# A nanobody against a Tenacibaculum lipocalin-like protein

The surface this nanobody covers on its target, a lipocalin-like domain-containing protein from Tenacibaculum, spans a short helix and nearby strands and loops, mixing nonpolar and charged side chains.

Target sequence: MKKKAIVIILLWLGCGSAFSQEISTQIIGKWKLKEVGMMGQKGSPLEVFGVAEAYQEYTKPNKFTGFLGEKVTGKFKIDKAANKIEIDVNNESTIFKIKTFTTKNMVLNLKTEEGVITLYYEKVTK

Starting nanobody: EVQLVESGGGVVQPGGSLRLSCAASGFTFSDYWMHWVRQAPGKGPEWVSSISLFGVLTLYADSVKGRFTISRDNSKNTLYLQMNSLRPEDTALYYCARTPGSIFSLFSRSDAFDYSSQGTLVTVSS

This is the structural model for those sequences.
Amino acid sequence: MKKKAIVIILLWLGCGSAFSQEISTQIIGKWKLKEVGMMGQKGSPLEVFGVAEAYQEYTKPNKFTGFLGEKVTGKFKIDKAANKIEIDVNNESTIFKIKTFTTKNMVLNLKTEEGVITLYYEKVTK
Amino acid sequence: EVQLVESGGGVVQPGGSLRLSCAASGFTFSDYWMHWVRQAPGKGPEWVSSISLFGVLTLYADSVKGRFTISRDNSKNTLYLQMNSLRPEDTALYYCARTPGSIFSLFSRSDAFDYSSQGTLVTVSS
């Protein structure tokens, strides 16, 4: 009974339920763009976008602020089941797929007509 | 006024080489990703290659990888395409195009080329 109960509890905790709940809390804050990946190559925000600094900022309950040469403001929604972040700016929806999420690092994929862009974010501390 | 003027097209035998040039004026060349696109007779446009703002990232379609080399000289405002080991299926109208480096389209989905040249004909035949 004890070993079967431990396996059942681990399966519930391991099914991504606890991880998905933590994303909606842990994403709150500011994330600085460090690198951009395209077709197996990486470049800086300056090389790819021509900007020295780019970030995403998430504020409760659902406010998104993005900076990529210009500041834009919109709303975010996290789809826990699909590992996606939906950003709505001026009635246009952009979907980022979450590749990796930790307390310090967030890796997002953006699907475009030309391929997948991978965005490497680091959480700003202080 | 924005201008993109290409040159270097012509007729070559299979296995031959050509170098295309695209001279840019009327804008800050280093603020833009540059692209080569081709259109074969009776077909739609096909993306060939792209290069980042300072040339660190070079991207190629699978059909040209290893045979074509994209480059840019920002001091001369010129984009190049070195085409080696040419095949009859490379026959097309080749044109250059630009997209802004500052990417407003991550959140508002505007990823079309904002300017493209008229094109130079490349014919590969024996």

All structures and effects on binding here are computed from a model's assessment of the interface, and none is measured. Numbering runs sequentially along each chain rather than following an antibody scheme. Each step is compared with the parent, the best design so far, and every substitution lies in the binder's recognition loops, CDR1 to CDR3.

## The loops around the target helix

Q: What does W33V/S52H/S102Q, with a substitution in each CDR, do to binding?

A: Predicted affinity falls sharply. In the parent, W33 lies against target M38 and V48, S52 hydrogen-bonds to target E47, and S102 pairs backbones with target F49. The variant cannot be placed reliably, and no single substitution can be blamed.

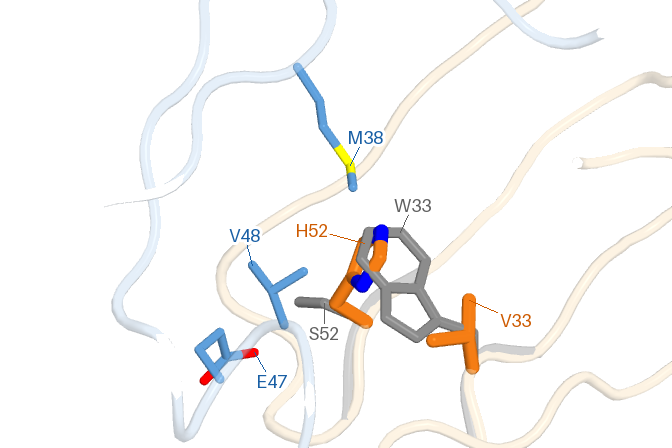
S52H and W33V overlaid on the parent's pose, with old side chains gray, new ones orange, and target M38, E47 and V48 blue. Each close-up shows one of several predicted models, with close polar atoms joined by dashes; only those that persist from model to model count as bonds in the text.

Q: How does F107M, in CDR3, fare?

A: Predicted binding is essentially unchanged, so the parent stays. Binder F107 has no consistent partner, and methionine only grazes target E114. Binder F104 gains contact with target F49, without evident benefit.

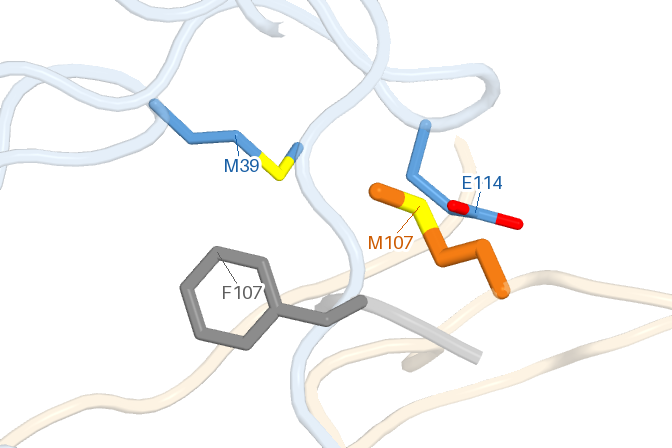
F107M near target M39 and E114, with the parent overlaid on the new pose.

Q: What follows from V56D/G101I/S102T?

A: The combination is expected to hurt binding. Binder D56 keeps the backbone hydrogen bond to target E47 but brings a negative charge beside it, possibly causing repulsion. Binder I101 rests against target F49, while T102 loses the backbone bond to that residue, another possible cost.

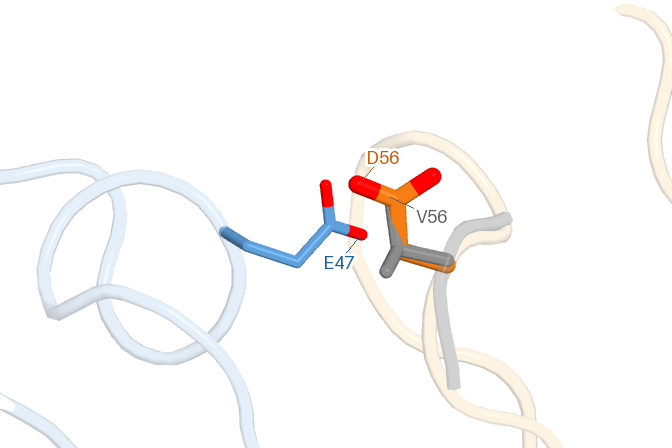
V56D beside target E47.

Q: What happens with L57N, in CDR2?

A: This is a far poorer predicted binder. The parent's L57 nestles among target M38, K42 and V48, whereas the variant has no dependable pose. Asparagine is similar in size but polar, which suggests that this spot needs a nonpolar side chain.

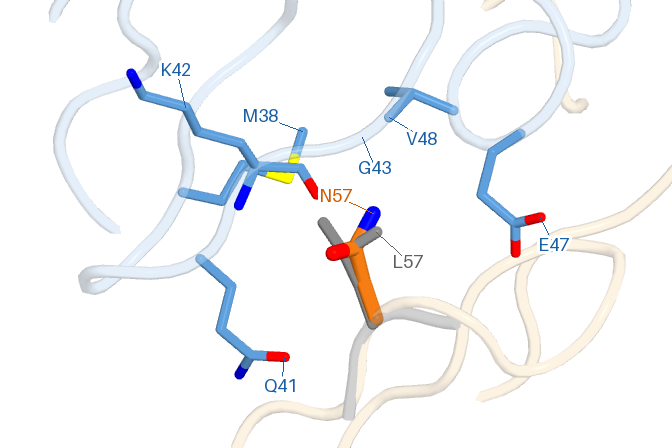
L57N overlaid on the parent's pose, near target M38, K42 and V48.

Q: How does V56K/G101P compare with the parent?

A: It outperforms the parent in silico and replaces it. Binder K56 retains valine's contacts with target E47 and may complement its charge, although no salt bridge is evident. Binder P101 sits against target F49, which glycine only brushes, and may stiffen CDR3. Either substitution could be responsible.

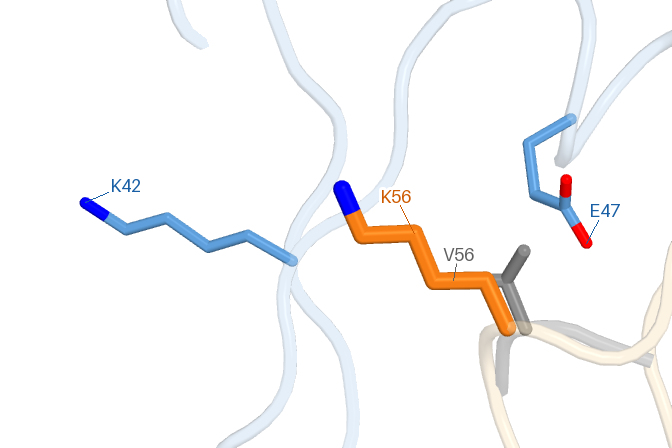
V56K with target K42 and E47.

## The helix and the target's acidic loop

Q: What is the effect of R109P, in CDR3?

A: Predicted affinity holds about level, and the parent is retained. Proline meets target E114, where arginine has no lasting contact, but binder L57 loses touch with target Q41.

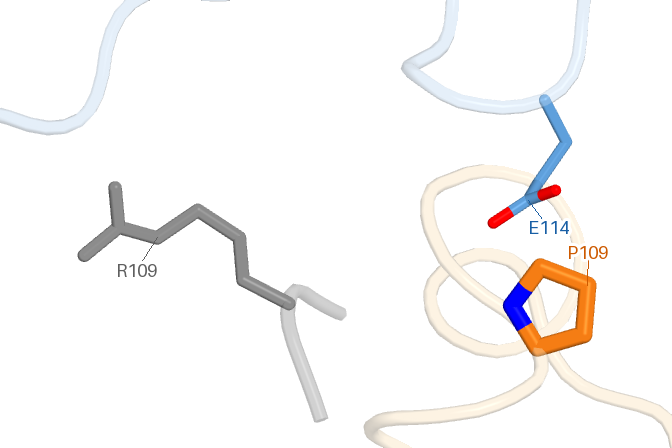
R109P beside target E114, with the parent overlaid on the new pose.

Q: How does F54Y/P101L/L106H perform?

A: It underperforms in silico. Binder Y54 and L101 keep their predecessors' contacts with the target helix. Binder H106 leans on target T112 instead of skimming L68 and L119, and the binder's framework residue W47 leaves target M39. These contacts do not single out a cause.

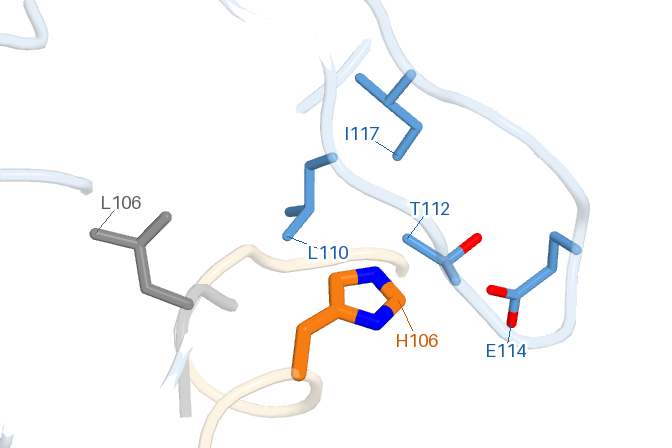
L106H among target L110, T112, E114 and I117, with the parent overlaid on the new pose.

Q: What does F54S, in CDR2, do?

A: It is predicted to weaken binding. Serine adds a hydrogen bond to target E47 but gives up the ring's packing against target L46 and E47, and binder L53 no longer pairs backbones with that glutamate. Covering the helix appears to matter more than the added polar bond.

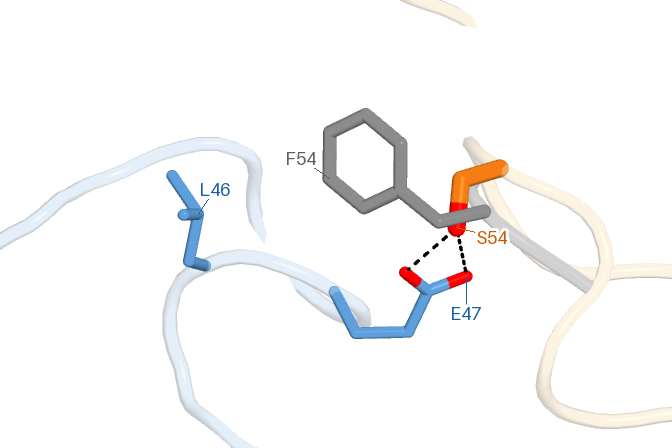
F54S beside target L46 and E47.

Q: What comes of S102T/I103L/R109P, all in CDR3?

A: Predicted affinity rises, making this the new parent. None of the replaced residues holds a steady contact in the outgoing parent. In a shifted pose, binder T102 grazes target F49, L103 lies against target F49 and L110, and P109 meets target E114.

Binder L106 also reaches target M38, while binder F107 contacts target L110 and pairs backbones with target E113. Broader CDR3 engagement plausibly explains the gain, though no single substitution can take the credit.

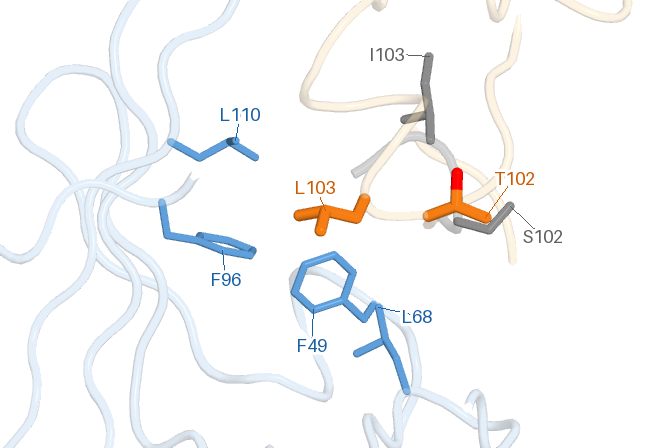
I103L and S102T near target F49, L68, F96 and L110, with the previous parent overlaid on the new pose.

## The target's strands and their neighbours

Q: How does L57S/P101Y/S108R fare?

A: It is expected to hurt binding badly. In the parent, L57 contacts target M38 and K42, P101 contacts target F49, and S108 brushes target E113. The variant's placement is uncertain. A polar residue at binder position 57 echoes L57N, but the bulky tyrosine could also contribute.

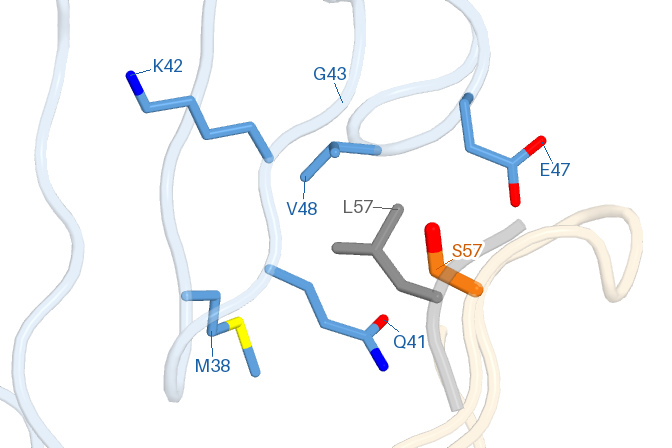
L57S near target M38, Q41, K42 and V48.

Q: What does S52N/L106V/F107Q do?

A: Predicted affinity drops steeply. The parent's S52 hydrogen-bonds to target E47, its L106 touches target M38, F49 and I117, and its F107 lies along target L110, K111 and T112. Lost nonpolar packing or crowding at position 52 is plausible, but without a trustworthy pose the cause stays open.

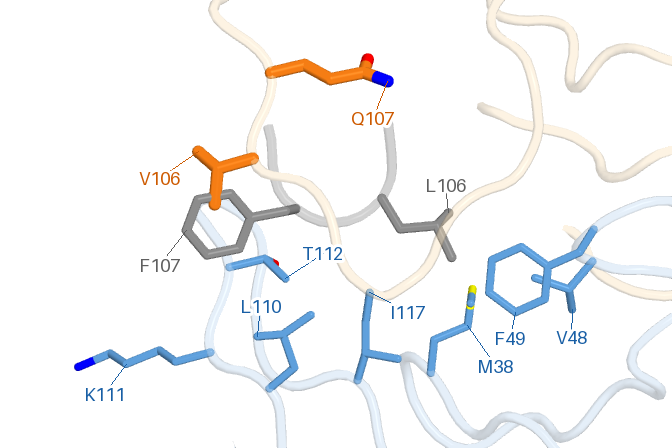
F107Q and L106V overlaid on the parent's pose, near target M38, F49, L110 and I117.

Q: What happens with S108R alone?

A: It is predicted to bind about as well as the parent, which stays. Either side chain only skims target E113, so the opposite charge brings no apparent reward. Binder L57 gains contact with target G43, while binder F107 loses its backbone bond to target E113.

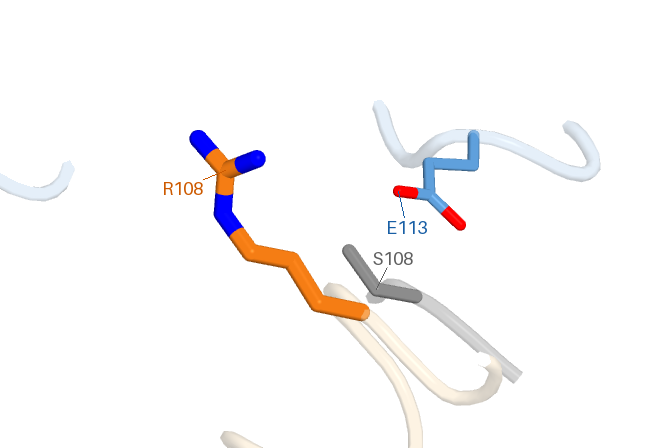
S108R beside target E113.

Q: How does F54S behave in the current parent?

A: It again makes a poorer predicted binder. Serine trades packing against target L46 and E47 for a hydrogen bond to the glutamate. Binder L53 and F107 also lose their backbone pairings with target E47 and E113, respectively. The repeat supports a role for the phenylalanine ring.

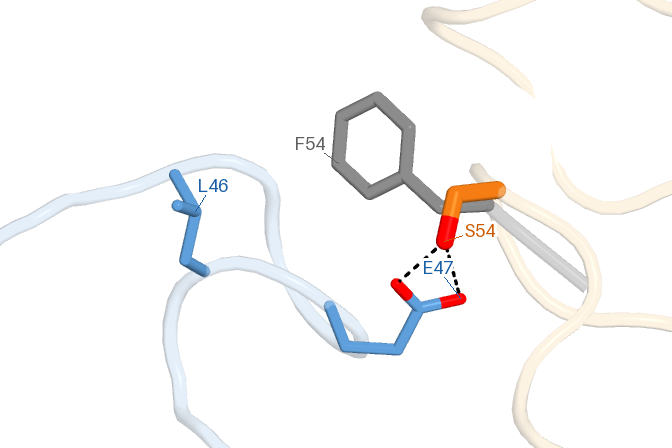
F54S with target L46 and E47.

Q: What is the result of F54L/K56V/L103G?

A: The variant underperforms by a wide margin in silico. Binder L54 and V56 still contact target E47, but L54 misses target L46. Binder G103 has no side chain to lay against target F49 and L110. The pose shifts, moving binder L106 from target M38 and I117 toward L68 and L110. Reduced nonpolar coverage may explain the loss, perhaps together with removal of the lysine's charge.

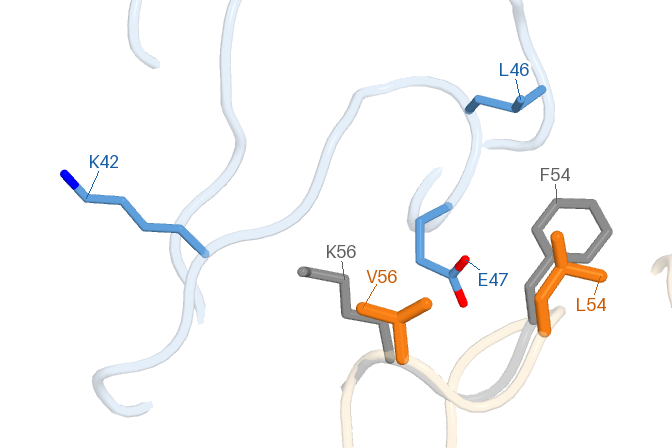
K56V and F54L near target K42, L46 and E47.

Q: How does F54D/L57D/L106M compare?

A: It is predicted to weaken binding greatly. The parent's F54, L57 and L106 cover nonpolar target residues including L46, M38 and F49, and no reliable pose emerges for the variant. Aspartates would probably be costly to bury near target E47, while methionine's effect cannot be separated out.

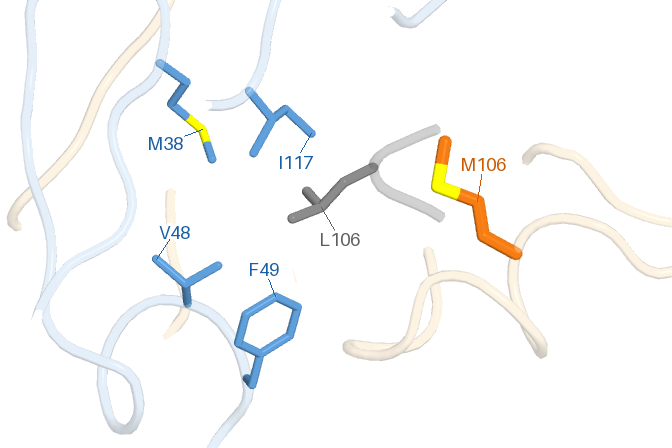
L106M overlaid on the parent's pose, among target M38, V48, F49 and I117.

Q: What does F107I do?

A: It is predicted to strengthen binding and is carried forward. Isoleucine keeps the contact with target L110 and the backbone bond to target E113, while releasing target K111 and T112. Binder W47 and S50 gain hydrogen bonds to target E114, although W47 leaves target M39 and binder L106 leaves target I117. The smaller, branched side chain may let the acidic loop settle against the nanobody.

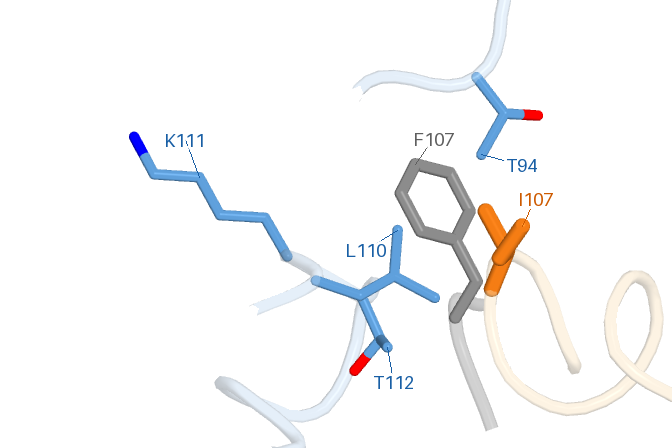
F107I near target T94, L110, K111 and T112.

## The whole interface

The best design carries V56K/G101P/S102T/I103L/F107I/R109P. It is a far better predicted binder than the starting nanobody, and its interface is modelled with confidence.

Final sequence: EVQLVESGGGVVQPGGSLRLSCAASGFTFSDYWMHWVRQAPGKGPEWVSSISLFGKLTLYADSVKGRFTISRDNSKNTLYLQMNSLRPEDTALYYCARTPPTLFSLISPSDAFDYSSQGTLVTVSS

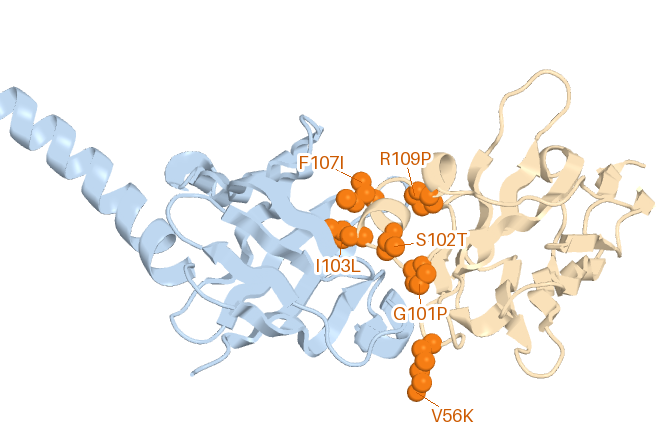
The final complex, with the target pale blue, the binder pale orange and side chains that differ from the start as orange spheres.

The predictions favor a binder that cradles target E47 with the S52 hydroxyl and the CDR2 backbone, flanked by nonpolar side chains. The clearest preferences are binder F54 over target L46 and binder L57 against target M38 and K42. Binder W33 covers target M38 and V48, and binder K56 sits by target E47, though neither is tested alone.

In CDR3, the favored design places P101, L103 and L106 around target F49, with T102 against target G69 and E70, and P109 against target E113 and E114. Support for these comes from combined substitutions. At binder position 107, isoleucine is preferred to phenylalanine against target L110, in a pose where binder W47 and S50 hydrogen-bond to target E114.

The predictions argue against small polar side chains at binder positions 54 and 57. More tentatively, they disfavor acidic residues near target E47, larger replacements for binder S52, and trimming the binder's nonpolar side chains at 33, 103 and 106.